# Reshaping a minibinder against a Vulgatibacter DUF2203 protein

The target is a DUF2203 domain-containing protein from Vulgatibacter.

Target sequence: MRYFSIEEANRMVPFLQQTFERIRFRSMELARAGMLLSQQGDRSLPGTPIPEDLADGHRRLRLRRDHLLSKIQEAIDNLTEVGVVVKRGDGLVDFPSRRGDRQVMLCWSFGEPAVDHWHELDDDFEGRQAILRPASFQRAYVN

The starting design is a helical minibinder of 76 residues: MKKLIKEVKEVFEKVEKEMKELGEKGISDEEKYMLNSAIIFIEMGAKSKNPIIAEIYYRAAYSVLKELLEILKKKR

The target's site combines two helical stretches, one carrying Leu30, Ala31, Met35, Ser38 and Gln39, the other Leu69, Ile72, Gln73 and Ile76. It also takes in a loop from Arg43 to Pro46, and a strand from Val86 to Arg88 that leads into Gly89 and Asp90. The binder meets this surface with its second and third helices.

All structures here are computed, so every effect on binding is a prediction rather than a measurement. Each variant is built on and compared with the template, the best design so far. Substitutions always refer to the binder.

## Lys14→Leu

Lys14→Leu is predicted to be harmless, but brings no gain, so the starting design remains the template. The position lies on helix 1, where neither lysine nor leucine makes a lasting contact with the target.

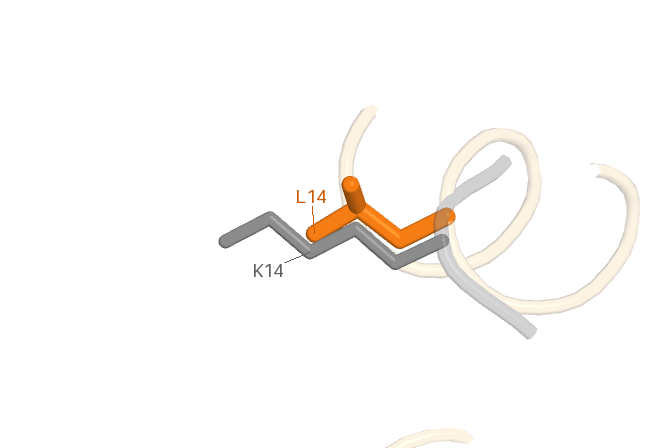
Lys14→Leu, with the old side chain gray and the new one orange; target residues, blue in these close-ups, are too distant to appear here. The close-ups each come from a single predicted structure, whose polar contacts are dashed; the text goes by what most predictions agree on, which may be fewer bonds.

## Glu43→Leu

Glu43→Leu is expected to reduce affinity sharply and is dropped. This helix 2 glutamate has no stable partner on the target, yet with leucine the binder can no longer be placed reliably. The contacts do not explain the loss, though the position may need a polar side chain.

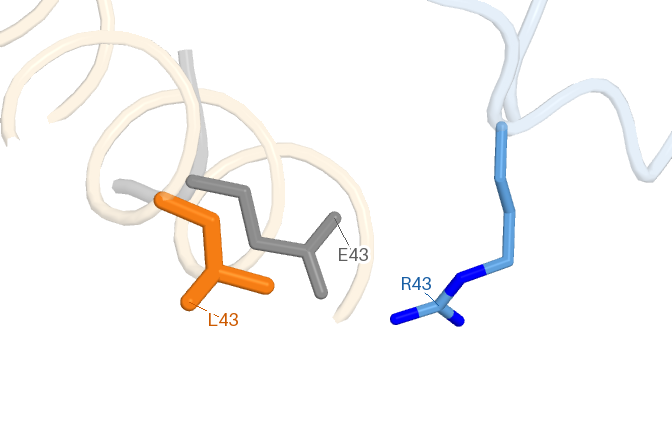
The binder's Glu43→Leu, shown with the target's Arg43.

## Tyr33→Arg

Tyr33→Arg is predicted to be harmless, and the template stays as it is. From helix 2, tyrosine rests against target Ser38 and Gln39. Arginine keeps only Gln39, while binder Ile56 picks up target Ile72. The aromatic ring appears dispensable against this polar patch.

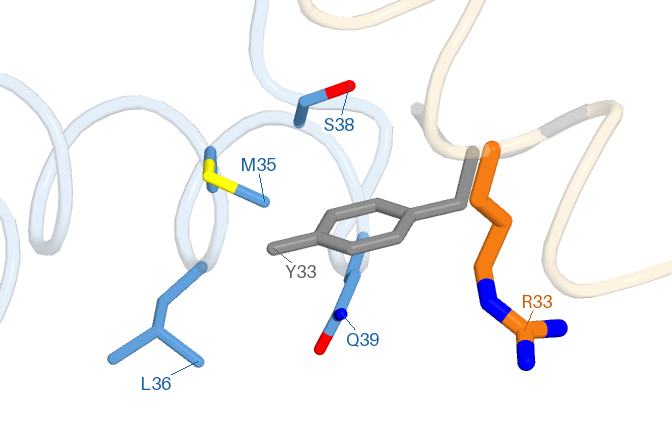
Tyr33→Arg beside target Met35, Leu36, Ser38 and Gln39.

## Tyr57→Met

Tyr57→Met is expected to enhance affinity greatly, and this variant becomes the template. The helix 3 tyrosine lies against target Leu30, whereas methionine reaches both Leu30 and Leu69. A flexible, nonpolar chain probably fits between these leucines better than a rigid ring with a hydroxyl.

Helix 2 adjusts too. Binder Phe41 gains target Leu30, and the backbone of binder Tyr33 forms a hydrogen bond to target Ser38, while binder Ser37 and Met44 let go of target Met35 and Leu45, respectively.

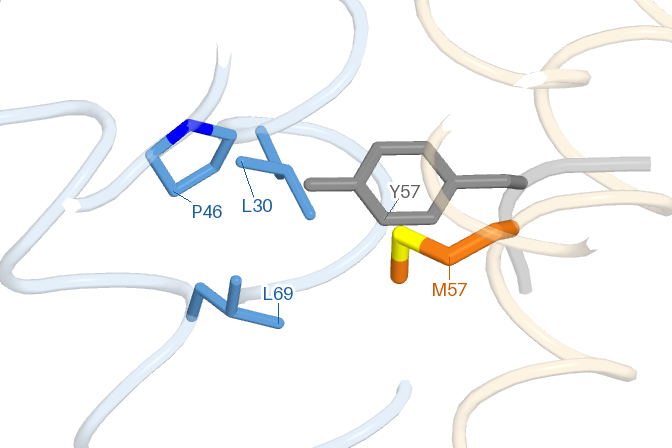
Tyr57→Met with target Leu30, Pro46 and Leu69.

## Ile40→His

Ile40→His is predicted to be very harmful, so isoleucine stays. On helix 2, it leans on target Arg43. Histidine instead touches target Leu45 and forms hydrogen bonds to the target's Ser44 backbone and Arg65. Elsewhere, binder Arg59 gains a salt bridge to target Asp90 and binder Ser37 regains target Met35, but binder Tyr33 and Met57 lose target Met35 and Leu69, respectively. The new polar bonds may not repay the cost of shedding water and disturbing hydrophobic packing.

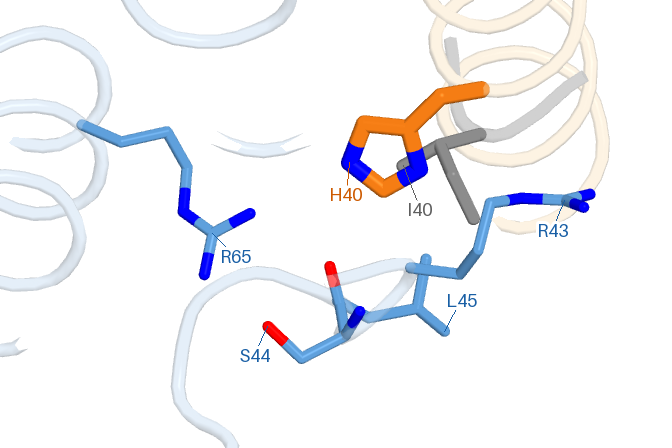
Ile40→His among target Arg43, Ser44, Leu45 and Arg65.

## Val64→Ile

Val64→Ile is predicted to be helpful and joins Met57 in the template. Neither side chain holds a steady contact with the target from this helix 3 position, so any explanation is indirect. The extra methyl group may improve the binder's own packing, and isoleucine generally suits a helix somewhat better than valine.

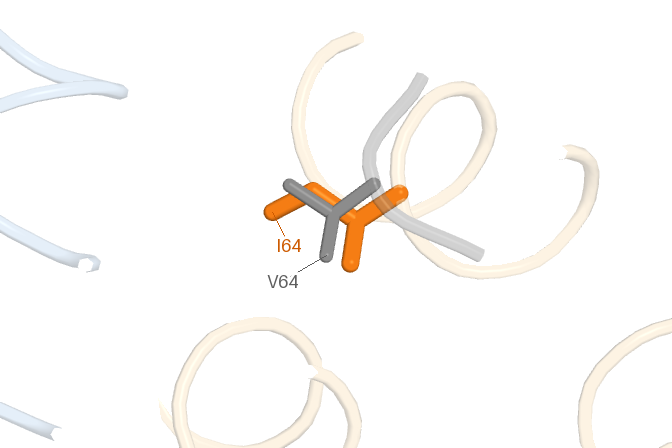
Val64→Ile, with no target residue near enough to draw.

## Asn36→Tyr, Met44→Trp and Lys47→Ile

Together, Asn36→Tyr, Met44→Trp and Lys47→Ile are expected to reduce affinity greatly, and none is kept. All three face the target's loop from helix 2. Tyr36 replaces a hydrogen bond to target Arg43 with simple packing, Trp44 extends from target Pro46 to Leu45 and Leu69, and Ile47 only grazes the target Leu45 that lysine lay against.

Binder Tyr33 also loses target Met35 and its backbone hydrogen bond to target Ser38. Added bulk may shift the helix, but no single substitution can be blamed.

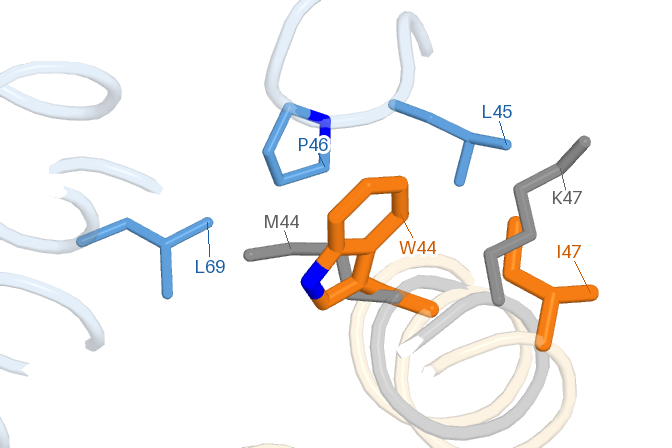
Met44→Trp and Lys47→Ile with target Leu45, Pro46 and Leu69.

## Glu55→Thr

Glu55→Thr is predicted to be strongly harmful and is discarded. The helix 3 glutamate lies along target Arg88 and hydrogen-bonds to the backbone of target Gly89, despite the nearby negative charge of target Asp90. With threonine, no dependable binding arrangement emerges. A short, branched side chain plausibly cannot reproduce that reach, and it is also less favorable in a helix.

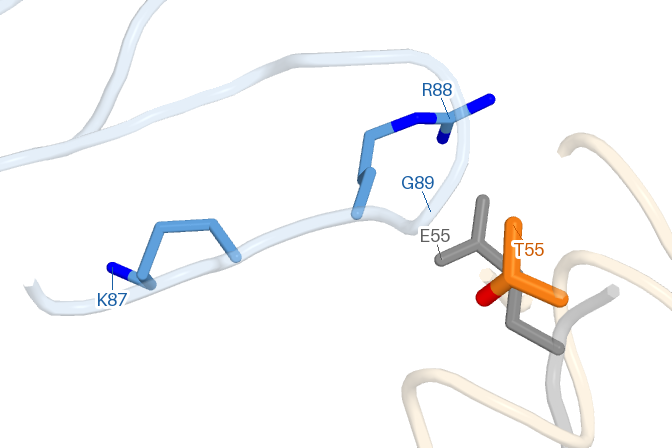
Glu55→Thr next to target Lys87, Arg88 and Gly89.

## Glu30→Lys, Tyr33→Asn and Glu55→Ser

A large reduction in affinity is expected from Glu30→Lys, Tyr33→Asn and Glu55→Ser, leaving the template unchanged. On helix 2, Lys30 gives up glutamate's contact with target Met35, and Asn33 keeps target Gln39 but loses Met35 and Ser38. Binder Ser55 merely brushes target Gly89, without the hydrogen bond or the contact with target Arg88.

Binder Met57 also loses target Leu69. Gains elsewhere, including a salt bridge from binder Arg59 to target Asp90, apparently do not offset these scattered losses.

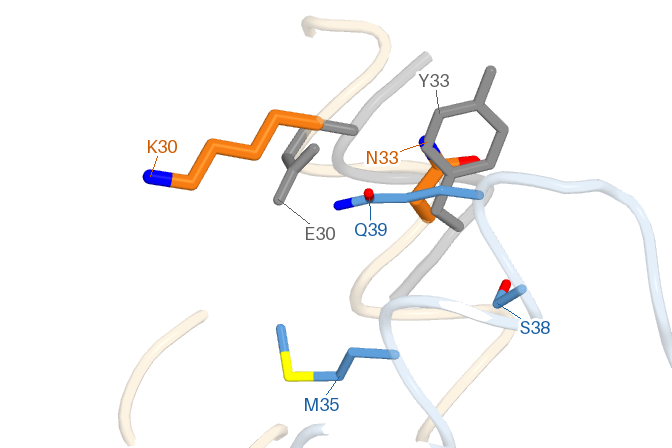
Tyr33→Asn and Glu30→Lys with target Met35, Ser38 and Gln39.

## Tyr33→Asp, Ser37→Ala and Glu55→Ser

The combination of Tyr33→Asp, Ser37→Ala and Glu55→Ser is predicted to be harmless, though it does not replace the template. Asp33 preserves contact with target Ser38 and Gln39, including the backbone hydrogen bond, and Ala37 sits against target Met35 as serine did. Ser55 again scarcely reaches target Gly89.

Meanwhile, binder Phe41, Glu43 and Ile64 gain contacts with target Gly34, Leu45 and Met35, respectively. This closer seating may balance what is lost at position 55.

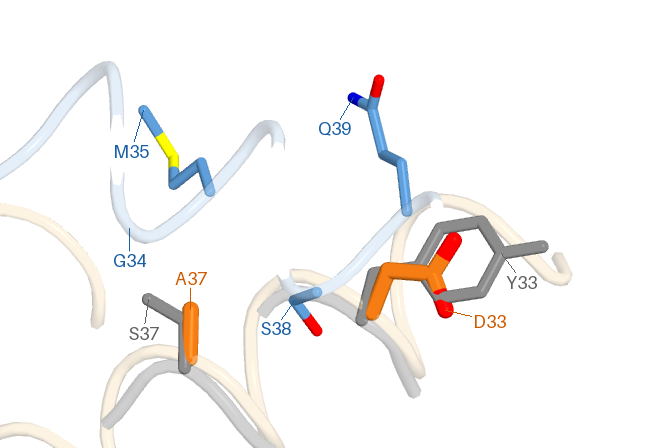
Tyr33→Asp and Ser37→Ala with target Gly34, Met35, Ser38 and Gln39.

## Lys6→Arg

No real change in affinity is expected from Lys6→Arg, and lysine is retained. The swap conserves a positive charge on helix 1, where neither residue consistently engages the target.

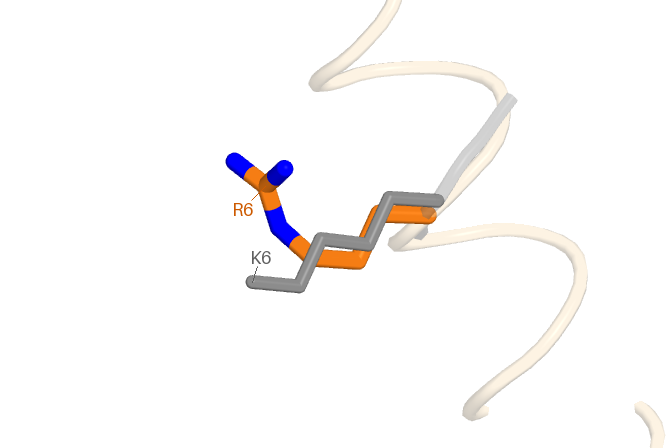
Lys6→Arg, with the target too far away to be drawn.

## Phe41→Tyr, Glu43→Tyr and Ile52→Lys

Phe41→Tyr, Glu43→Tyr and Ile52→Lys are jointly predicted to be very harmful and are set aside. In the template, Phe41 covers target Leu30 and Ala31, Glu43 skims target Leu45, and Ile52 on helix 3 nestles against target Ile76, Val86, Lys87 and Arg88. The variant has no trustworthy placement. Putting a hydroxyl and a charge into largely nonpolar contacts could be costly, as could the ring at 43, but their shares cannot be separated.

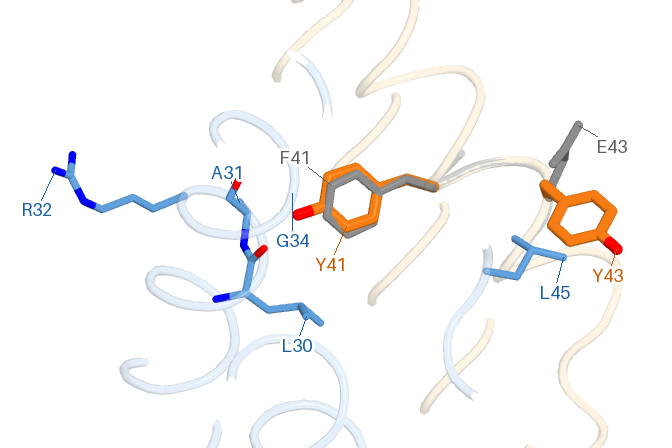
Phe41→Tyr and Glu43→Tyr, overlaid on the template's pose, with target Leu30, Ala31, Arg32, Gly34 and Leu45.

## Glu55→Ser

On its own, Glu55→Ser is expected to reduce affinity severely, so glutamate remains. Serine loses the contact with target Arg88 and the hydrogen bond to target Gly89, with nothing gained elsewhere. This supports a need for glutamate's reach, and suggests that Asp33, Ala37 or both compensate for serine in the earlier harmless combination.

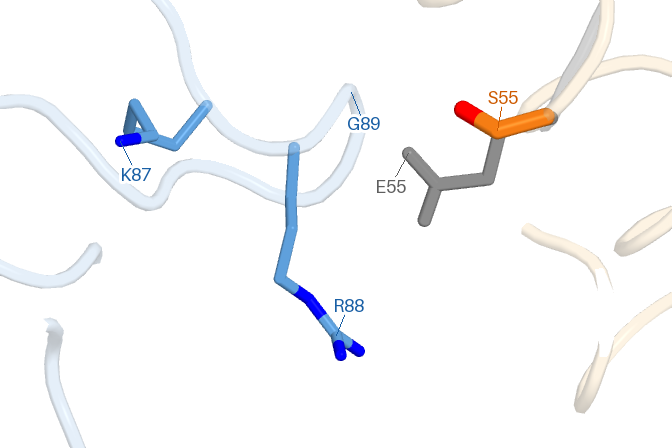
Glu55→Ser beside target Lys87, Arg88 and Gly89.

## Tyr33→Trp, Ser37→Tyr and Ile56→Glu

Combining Tyr33→Trp, Ser37→Tyr and Ile56→Glu is predicted to be highly harmful, and the template stands. Its Tyr33 and Ser37 both meet target Met35, while Ile56 on helix 3 rests on target Gly89. The variant cannot be docked with confidence. Larger rings may crowd the target helix, and a new carboxylate may be repelled by target Asp90, but neither effect is isolated.

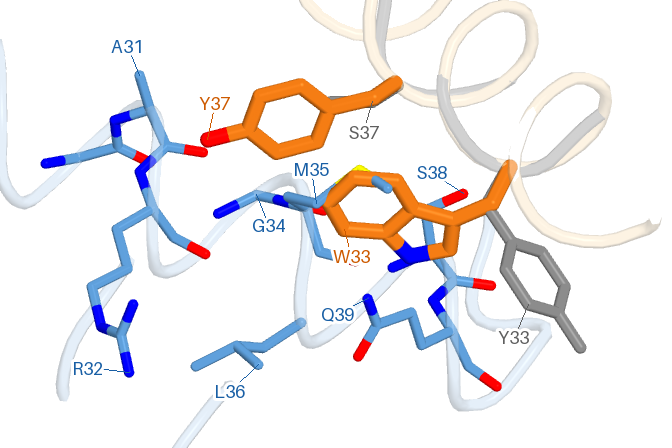
Tyr33→Trp and Ser37→Tyr, superimposed on the template's pose, with target residues including Ala31, Gly34, Met35, Ser38 and Gln39.

## Tyr33→Asp

Taken alone, Tyr33→Asp is predicted to be harmless and is not adopted. Aspartate retains tyrosine's contacts with target Met35, Ser38 and Gln39, along with the backbone hydrogen bond, which needs no ring. That makes Ala37 a candidate for the earlier compensation of Ser55, although alanine is not tested by itself.

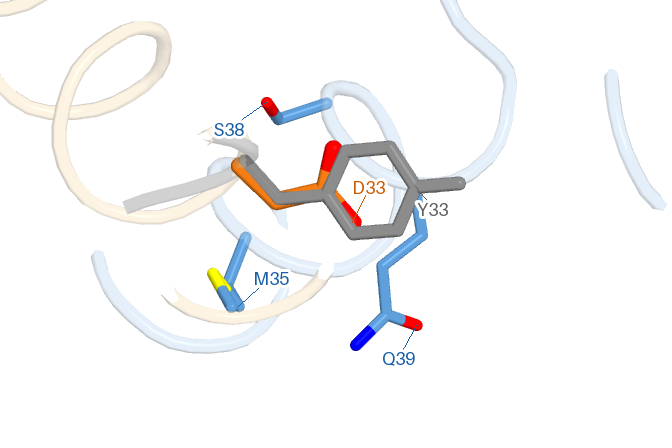
Tyr33→Asp against target Met35, Ser38 and Gln39.

## Glu43→Asp

Glu43→Asp is expected to reduce affinity and is not carried forward. Aspartate settles against target Leu45, which glutamate only grazes, and binder Phe41 gains target Gly34. These added contacts do not account for the decline. Aspartate's shorter reach or weaker preference for helices might.

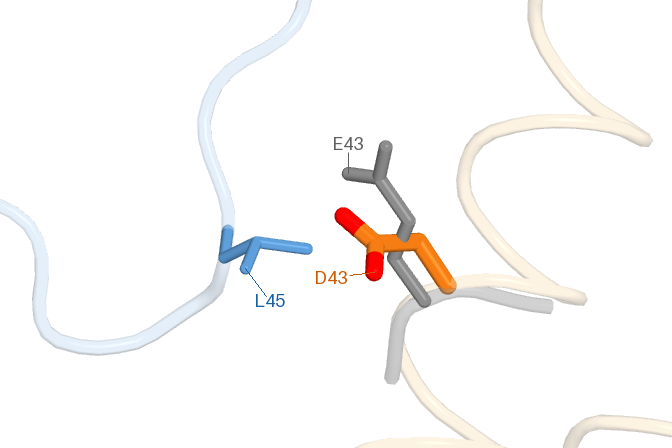
Glu43→Asp near target Leu45.

## Glu55→Asp

Glu55→Asp is predicted to be harmful, though less so than serine or threonine alone, and glutamate stays. Aspartate keeps the hydrogen bond to target Gly89 and remains near target Asp90, but no longer lies along target Arg88. Binder Met44, Ile56 and Arg59 gain target Leu69, Ile76 and Asp90, respectively, without making up the difference. The carboxylate seems to supply part of glutamate's value, and the extra methylene another part.

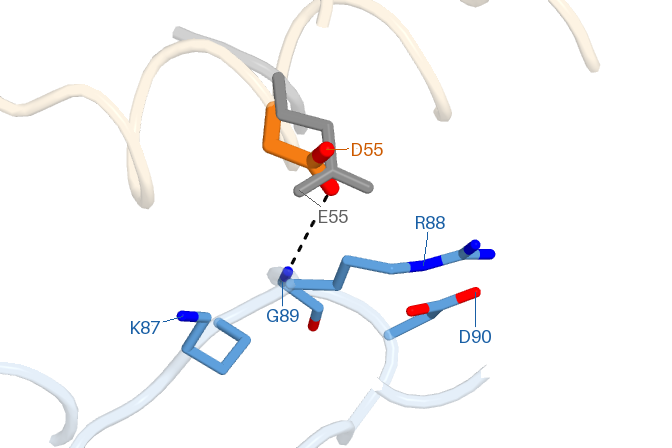
Glu55→Asp with target Lys87, Arg88, Gly89 and Asp90.

## Asn36→Thr, Ser37→Leu and Glu55→Thr

Affinity is expected to be greatly reduced by Asn36→Thr, Ser37→Leu and Glu55→Thr, and all are dropped. In the template, Asn36 hydrogen-bonds to target Arg43, Ser37 touches target Met35, and Glu55 engages target Arg88 and Gly89. The variant yields no reliable complex. Thr55 alone has the same effect, so all we learn about the other two is that they do not rescue it.

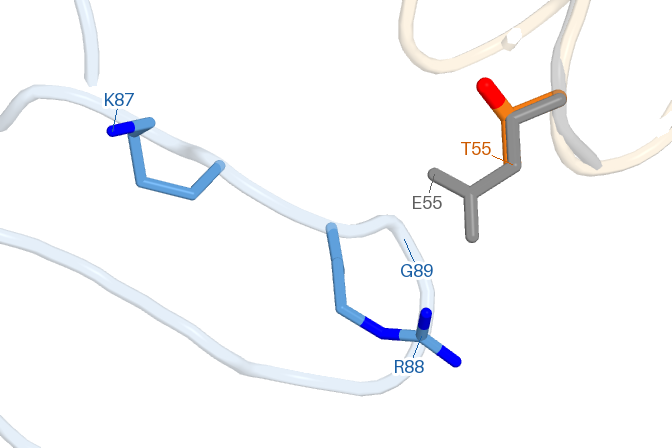
Glu55→Thr, with the variant laid onto the template's pose, beside target Lys87, Arg88 and Gly89.

## Lys3→Asp, Glu43→Arg and Arg59→Val

Lys3→Asp, Glu43→Arg and Arg59→Val are together expected to enhance affinity, and all three enter the template. Position 3 on helix 1 has no lasting target contact before or after. The binder's new Arg43 rests against target Leu45, which glutamate hardly reached. On helix 3, Val59 has no steady partner but removes a positive charge from beside target Arg88. Relieved repulsion and a long, polar side chain at 43 are both plausible contributors, but neither can be credited separately.

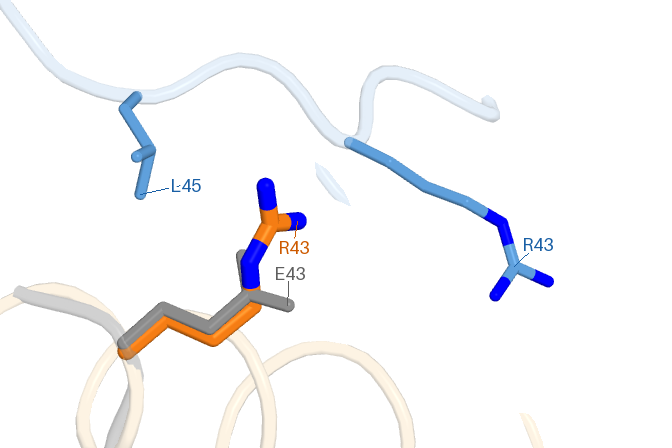
The binder's Glu43→Arg with the target's Arg43 and Leu45.

## The design with Lys3→Asp, Glu43→Arg, Tyr57→Met, Arg59→Val and Val64→Ile

The best design overall carries these five substitutions. Its interface is modelled with confidence, and it is predicted to bind far better than the starting design.

Final sequence: MKDLIKEVKEVFEKVEKEMKELGEKGISDEEKYMLNSAIIFIRMGAKSKNPIIAEIMYVAAYSILKELLEILKKKR

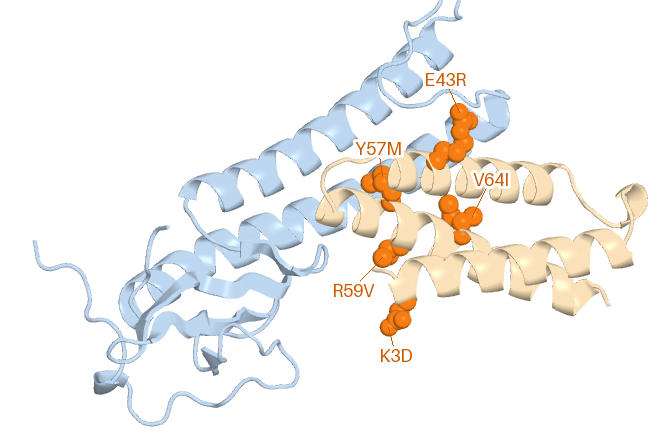
The whole final complex, with the target pale blue, the binder pale orange and the side chains that differ from the start as orange spheres.

## What this target wants from a binder

The predictions favor a nonpolar center on helices 2 and 3. The clearest preference is for flexible methionine over tyrosine at binder position 57, spanning target Leu30 and Leu69. Around it, binder Phe41 covers target Leu30 and Ala31, binder Ile52 meets target Ile76 and the strand, and binder Ile53 meets target Ile72 and Gln73, though none of these is tested alone. Along the target's loop, the favored design keeps Ile40, Met44 and Lys47.

The favored polar anchor is binder Glu55, long enough to lie along target Arg88 while accepting a hydrogen bond from the target's Gly89 backbone. Binder position 43 appears to prefer a long, charged side chain, whereas position 33 accepts tyrosine, arginine or aspartate. Isoleucine is preferred to valine at binder position 64, and a neutral residue at 59 may help beside target Arg88. The single substitutions on helix 1 make little predicted difference.

The predictions argue against shortening binder Glu55, against histidine at 40, and against leucine or aspartate at 43. Less directly, the combined substitutions warn against bulkier rings along helix 2 and charges in place of binder Ile52 or Ile56. Extra hydrogen bonds and salt bridges are not favored in the variants that also give up hydrophobic packing on target Met35 and Leu69.